# Substitutions in a minibinder against an SCP2 sterol-binding domain-containing protein

The target is an SCP2 sterol-binding domain-containing protein from a Bacteroidota bacterium, with the sequence: MSYLWHMTLEEIQQAISERVARASDLRASVKFVLDGDKIIHVDTHQIPPKLSNEDKPADCTVRLSSDVFSDIISGRTSAATAFMFGKIKIEGNMSVALAISRLL

The starting design is a minibinder of 64 residues: SKEAYKEFLKEVKKRRKKIEKKYKEWKDEPESKDKKETKRELRREIRKGVEAVIEGLEKLAAMD

Modelled complex:
């Protein structure tokens, strides 16, 4: 396998699902926009949380490349470091952004 | 608030520019004890920047 350091969209989505399931007190929606055009919308107002690839409104929108997301999930970098260097754009509710960053 | 968020982004950009400038200074210096000191200063600025991002996000979240 030539892409051992890359995660597919499905793998990223699974990783998000597992982490969000552990945050039972979070009630919010977050939309990840990967590579400018790939959507992972996470709605934790529901039990269990609902993940979707539809481009729907969210309390917080987080824009980054899938490679940067993979680096964060794998622990190769931190969300704060990636934000410091301009690799993440955050719009909307910052409490939601912070809560999500702690899950990753 | 929106004003607090804008000020937070300005601070992050200011620190990023300082780090980028220090990186260019380090990269261009000939090998010497000055270059080693510049690298230590660069590492320190990066650490301060990361801490400021974390603290800034925590303060913004507390306002919600």
């Amino acid at each position: 396998m030539s892409y051992l350091w890359h995660m597919t969209l499905e793998e990223i989505q699974q990783a998000i699902s597992e982490r969000v399931a552990r945050a039972s007190d979070l009630r919010a929606s977050v939309k990840f926009v990967l590579d400018g055009d790939k959507i992972i919308h996470v709605d934790t107002h529901q039990i269990p949380p609902k993940l979707s690839n539809e481009d729907k409104p969210a309390d917080c929108t987080v824009r980054l490349s899938s490679d940067v997301f993979s680096d964060i999930i794998s622990g190769r970098t931190s969300a704060a470091t990636a934000f410091m260097f301009g690799k993440i754009k955050i719009e909307g509710n910052m409490s939601v952004a912070l809560a999500i960053s702690r899950l990753l | 608030s929106k004003e607090a968020y804008k000020e937070f982004l300005k601070e992050v950009k200011k620190r990023r520019k300082k780090i980028e400038k220090k990186y260019k200074e380090w990269k261009d210096e000939p090998e010497s004890k000055d270059k080693k000191e510049t690298k230590r200063e660069l590492r320190r600025e990066i650490r301060k920047g990361v801490e400021a991002v974390i603290e800034g996000l925590e303060k913004l979240a507390a306002m919600d």

The site is largely hydrophobic. It includes the target's helical residues A80, T81, F83, M84, F85, M94, S95 and L98, along with I90 in a strand and N93 in a loop. The binder meets it with two helices and its C-terminal end.

All structures and binding effects described here are computed, and none is measured by experiment. Each candidate carries one substitution in the best design so far and is compared with that design.

## V to A at position 12

Substituting V to A at position 12 gives a candidate that is far inferior by the score. In the binder's first helix, valine rests against target F83 and M84, whereas alanine reaches only F83. Binder R16 gains packing against target M84 but loses its hydrogen bond there, and the second helix loses contacts with target F85 and T81. Valine's branched side chain probably helps seat both helices.

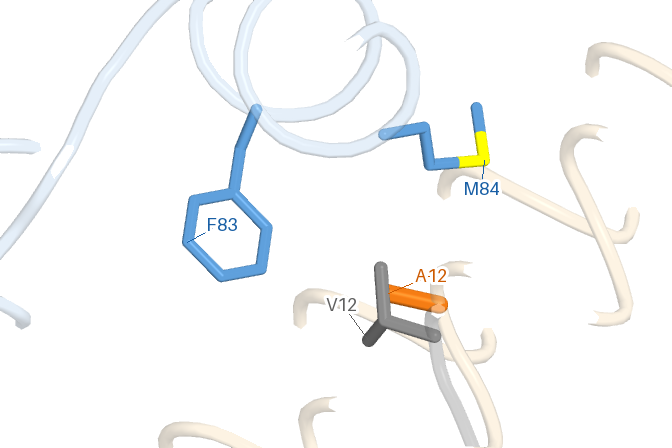
V to A at position 12, with the old side chain in gray, the new one in orange, and target F83 and M84 in blue. Dashes in these pictures mark polar contacts in a single prediction; the discussion ignores those that don't recur across predictions.

## Y to I at position 5

Y to I at position 5 is predicted to destabilize the complex. This first-helix tyrosine lies against target M94 and hydrogen bonds to the backbone of target I90. Isoleucine, shorter and without a hydroxyl, only grazes M94. Binder A61 and D64 also lose hydrogen bonds to target S95, which new contacts from binder R16 apparently do not offset.

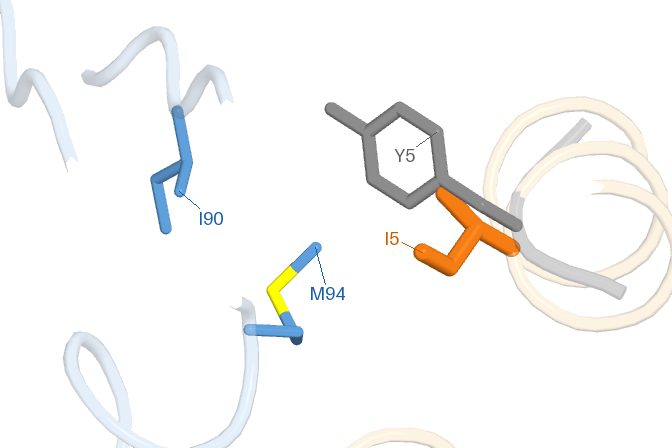
Y to I at position 5, beside target I90 and M94.

## R to D at position 16

With R to D at position 16, the candidate is far inferior by the score. Arginine extends from the first helix across target F85 and hydrogen bonds to the backbone of target M84. The variant has no reliable predicted pose, so its contacts are unknown, but a short carboxylate seems unsuited to either role.

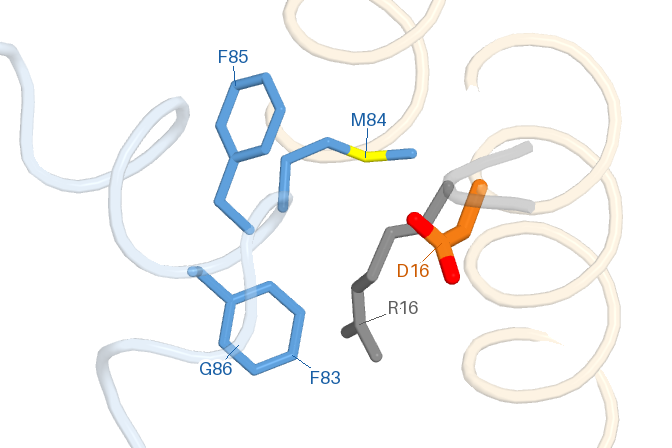
R to D at position 16, with target F83, M84, F85 and G86.

## D to L at position 64

D to L at position 64 is predicted to destabilize the complex greatly. The binder's terminal aspartate hydrogen bonds to both the backbone and side chain of target S95. Leucine's side chain can form neither bond and merely brushes target N93, while binder A61 loses its own bond to S95. This part of the site appears to require a polar partner.

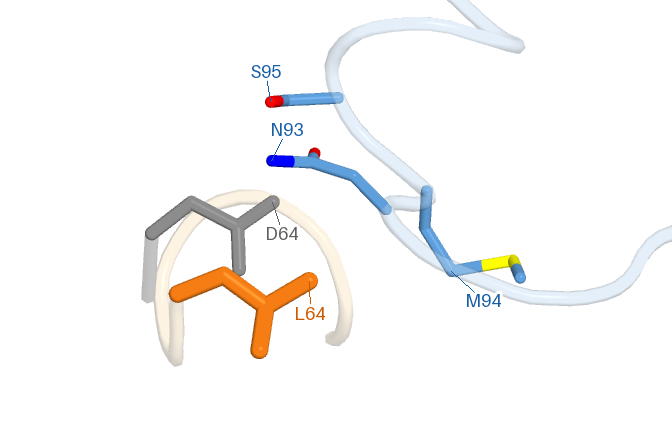
D to L at position 64, near target N93, M94 and S95.

## D to E at position 64

The candidate with D to E at position 64 is superior by the score. Glutamate retains the hydrogen bonds to target S95, adds one to the backbone of target M94, and lies against target N93 and M94. Its extra methylene probably brings the carboxylate closer to the backbone amides at the start of this target helix. Although binder I46 loses contact with target F85, E64 is carried forward.

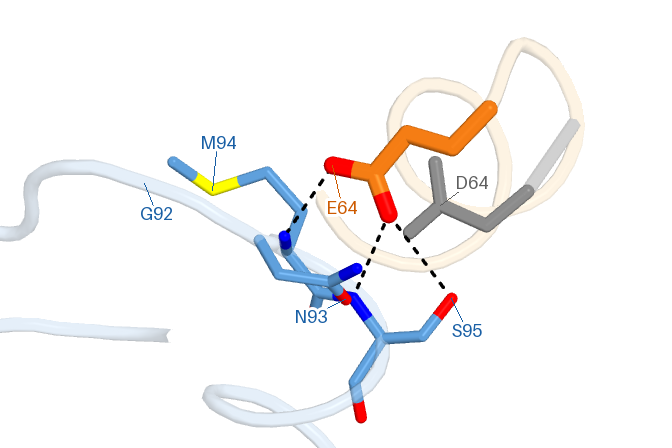
D to E at position 64, near target G92, N93, M94 and S95.

## R to H at position 15

R to H at position 15 leaves the score essentially unchanged. This first-helix arginine only skims target M84, and histidine makes no persistent contact, so little seems to be lost. The best design so far keeps R15.

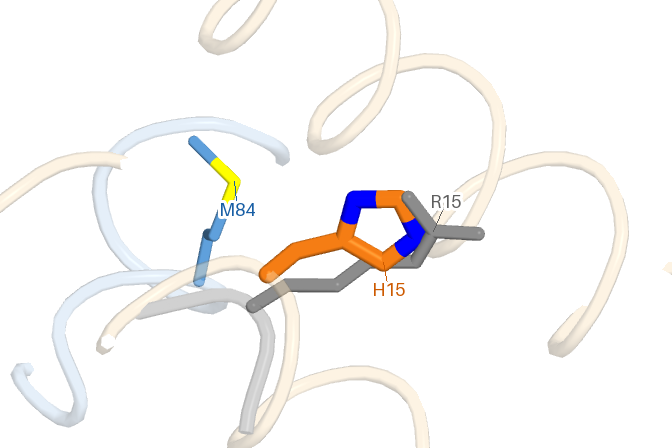
R to H at position 15, with target M84.

## D to N at position 28

Substituting D to N at position 28 has no appreciable effect on the predicted stability of the complex. This part of the first helix lies away from the interface, and neither residue engages the target, which probably explains the tolerance. The substitution is not retained.

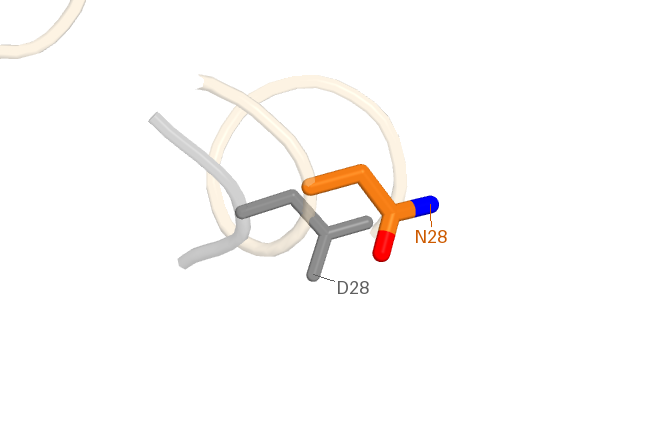
D to N at position 28, with no target residue close enough to be drawn.

## L to W at position 9

L to W at position 9 yields a far inferior candidate by the score. Leucine contacts target F83 from the first helix; tryptophan also reaches target M94, and further contacts appear elsewhere. However, binder Y5 loses its hydrogen bond to target I90, and binder V12 and R16 lose their packing against target M84 and F85, respectively. The bulky indole seems to gain contact by displacing its neighbours.

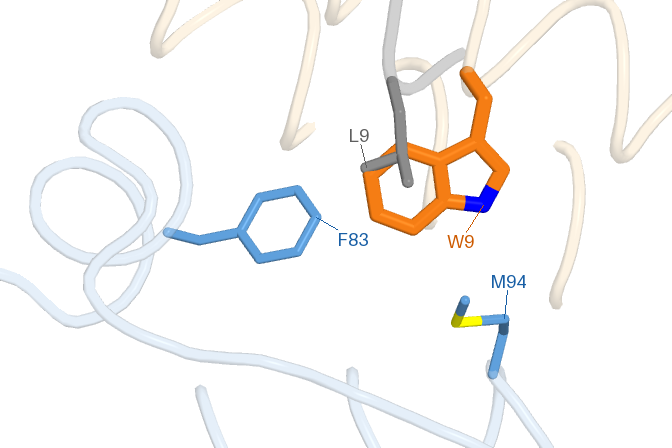
L to W at position 9, beside target F83 and M94.

## Y to L at position 5

A large destabilization is predicted for Y to L at position 5. Like isoleucine, leucine gives up the hydrogen bond to target I90 and scarcely reaches target M94. Binder L9 also separates from target F83. The two aliphatic replacements suggest that hydrophobicity is insufficient here, although they do not distinguish the value of tyrosine's ring from that of its hydroxyl.

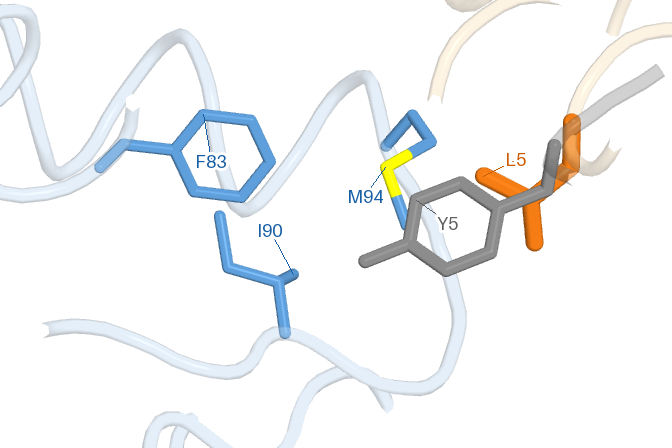
Y to L at position 5, with target F83, I90 and M94.

## E to T at position 64

E to T at position 64 is inferior by the score. Threonine preserves a hydrogen bond to target S95, but glutamate's bonds to the target backbone disappear, as does its packing against N93 and M94. A short hydroxyl-bearing side chain appears to replace the carboxylate only in part.

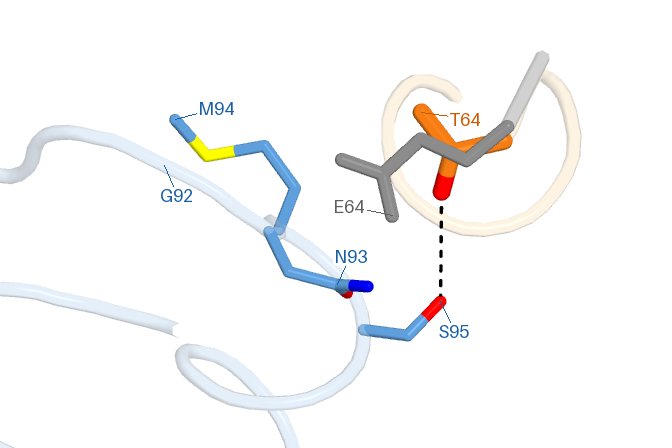
E to T at position 64, near target G92, N93, M94 and S95.

## R to W at position 15

R to W at position 15 is predicted to destabilize the complex. Both residues make only marginal contact with target M84, so the contacts do not explain the result.

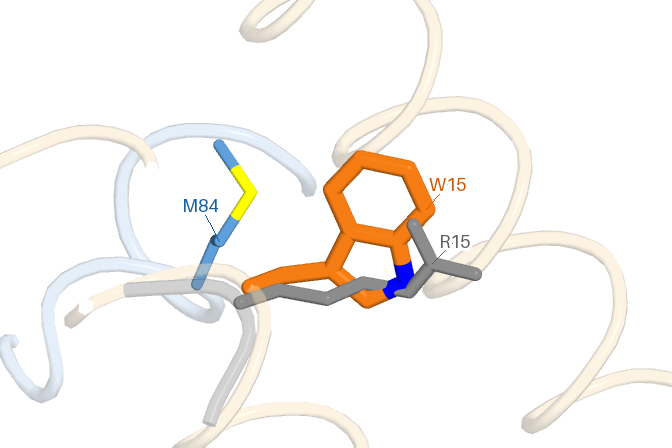
R to W at position 15, with target M84.

## L to W at position 60

The candidate carrying L to W at position 60 is far inferior by the score. Either residue meets target M94 from the second helix, but with tryptophan present, binder E64 loses its packing against target N93 and M94 and its hydrogen bond to the M94 backbone. The larger ring plausibly keeps the binder's terminus from settling into place.

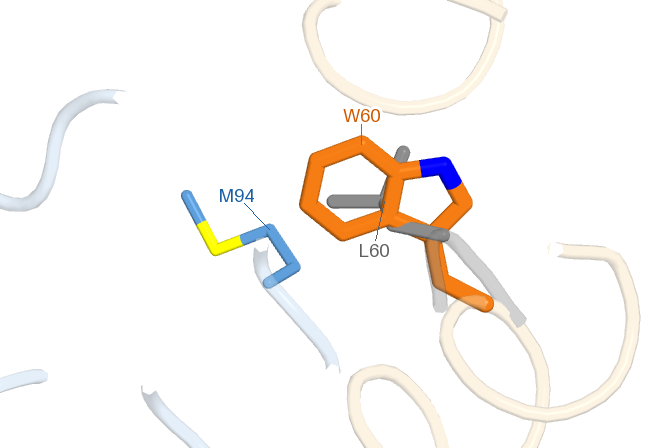
L to W at position 60, beside target M94.

## R to E at position 16

Substituting R to E at position 16 is predicted to destabilize the complex. Glutamate still lies against target F85, but the hydrogen bond to the backbone of target M84 is gone. The likely reason is that arginine can donate a hydrogen bond to a backbone carbonyl, whereas a carboxylate cannot.

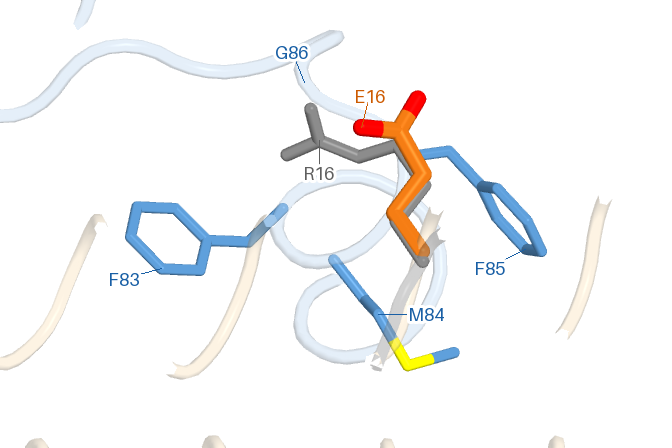
R to E at position 16, with target F83, M84, F85 and G86.

## E to Y at position 64

With E to Y at position 64, the design is far inferior by the score. Tyrosine rests against target N93 and S95 but forms none of glutamate's hydrogen bonds, and binder L60 loses contact with target M94. As with leucine at position 64, bulk appears to be a poor exchange for well-placed hydrogen-bond acceptors.

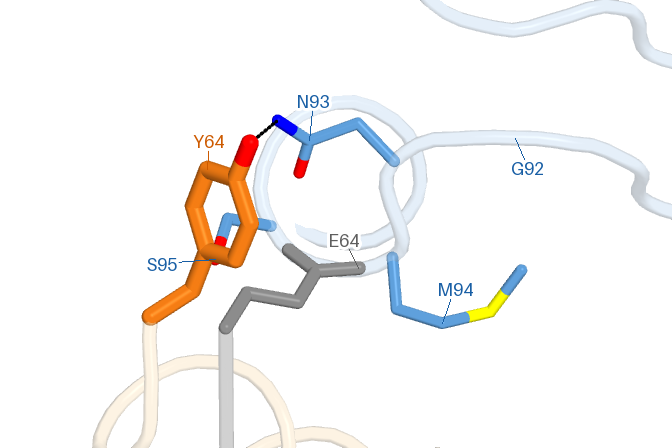
E to Y at position 64, near target G92, N93, M94 and S95.

## G to W at position 49

G to W at position 49 is predicted to destabilize the complex severely. This second-helix glycine lies just within reach of target M84, and the variant cannot be placed on the target with confidence. There may be no room for an indole, although no dependable contacts are available to confirm this.

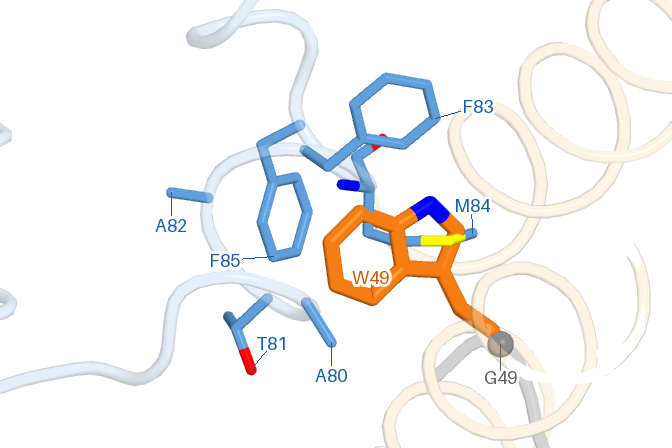
G to W at position 49, with the variant laid onto the earlier design's pose beside target residues A80 through F85.

## R to Y at position 16

The candidate with R to Y at position 16 is far inferior by the score. Tyrosine maintains contact with target F85 but, despite its hydroxyl, does not hydrogen bond to the backbone of target M84. Arginine's flexibility probably positions a donor where a rigid ring cannot.

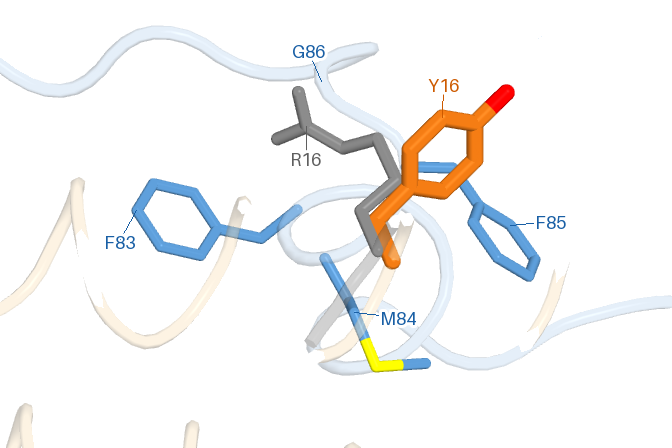
R to Y at position 16, with target F83, M84, F85 and G86.

## V to A at position 50

V to A at position 50 is predicted to stabilize the complex. Valine in the second helix contacts target T81, whereas alanine sits against target A80. The smaller side chain may let the helices fit together more comfortably, although this shift in contact does not establish the cause. A50 joins E64 in the best design so far.

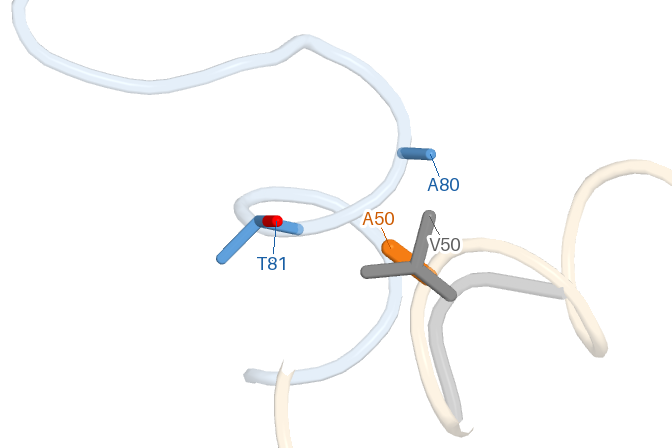
V to A at position 50, beside target A80 and T81.

## E to K at position 20

E to K at position 20 is about neutral by the score. Neither side chain holds a lasting contact with the target from this first-helix position, consistent with its tolerance of a charge reversal. The binder keeps E20.

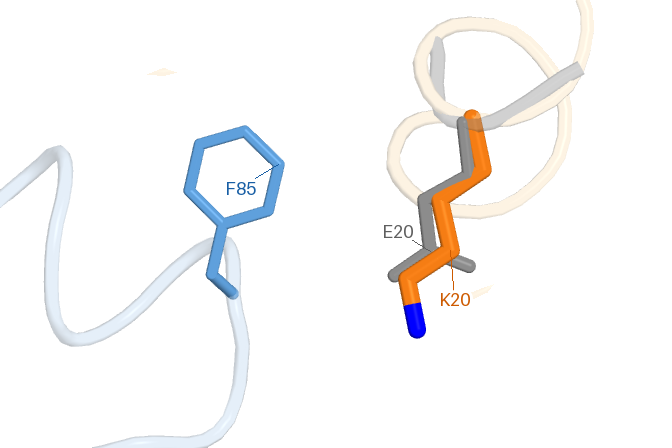
E to K at position 20, with target F85.

## A to N at position 61

For A to N at position 61, the prediction is a large destabilization of the complex. Near the end of the second helix, alanine fits against target M94 and S95, while asparagine contacts S95 and L98. Binder E64 loses its packing against target N93 and its bond to the M94 backbone, and binder Y5 loses its bond to target I90. The larger, polar side chain probably pushes this end of the interface out of alignment.

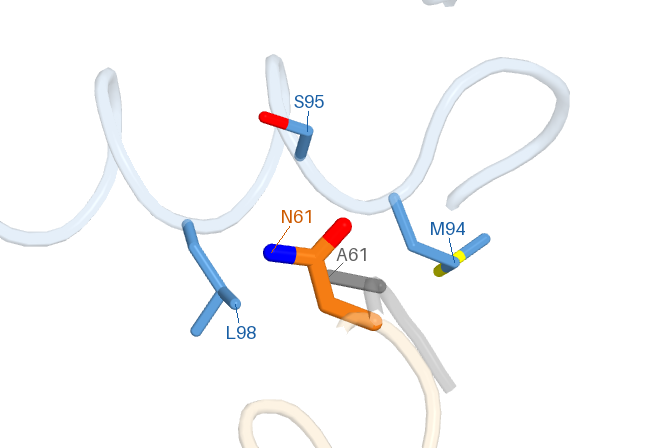
A to N at position 61, beside target M94, S95 and L98.

## The resulting design

The best design overall combines D to E at position 64 with V to A at position 50. It is far superior to the starting design by the score, and its interface is predicted with confidence.

Its sequence is: SKEAYKEFLKEVKKRRKKIEKKYKEWKDEPESKDKKETKRELRREIRKGAEAVIEGLEKLAAME

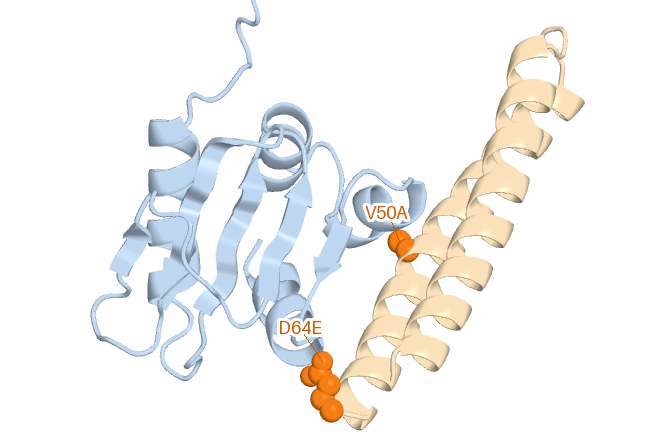
The whole final complex, with the target in pale blue, the binder in pale orange, and the substituted side chains A50 and E64 as orange spheres.

## What the target wants from a binder

The predictions favor a closely fitted hydrophobic face. Binder F8, L9, V12, I19, I46 and V53 cover target F83, M84 and F85, while binder A50, V53 and I54 surround target A80. Binder L57 and E58 meet target L98, and E58 forms a salt bridge with target R102. Of these positions, only 9, 12 and 50 are tested: leucine is favored over tryptophan at 9, valine over alanine at 12, and alanine over valine at 50.

Around this face, the predictions favor three binder side chains that combine packing with hydrogen bonds to the target backbone. These are tyrosine at position 5 for target I90, arginine at position 16 for target M84, and glutamate at position 64 for target M94 and S95.

The predictions disfavor aliphatic replacements at binder position 5, acidic residues or tyrosine at 16, and side chains that forfeit the backbone hydrogen bonds at 64. They also argue against added bulk at positions 9, 15, 49, 60 and 61. At 9, 60 and 61, the larger residue still touches the target, but its introduction costs hydrogen bonds made by binder Y5 or E64.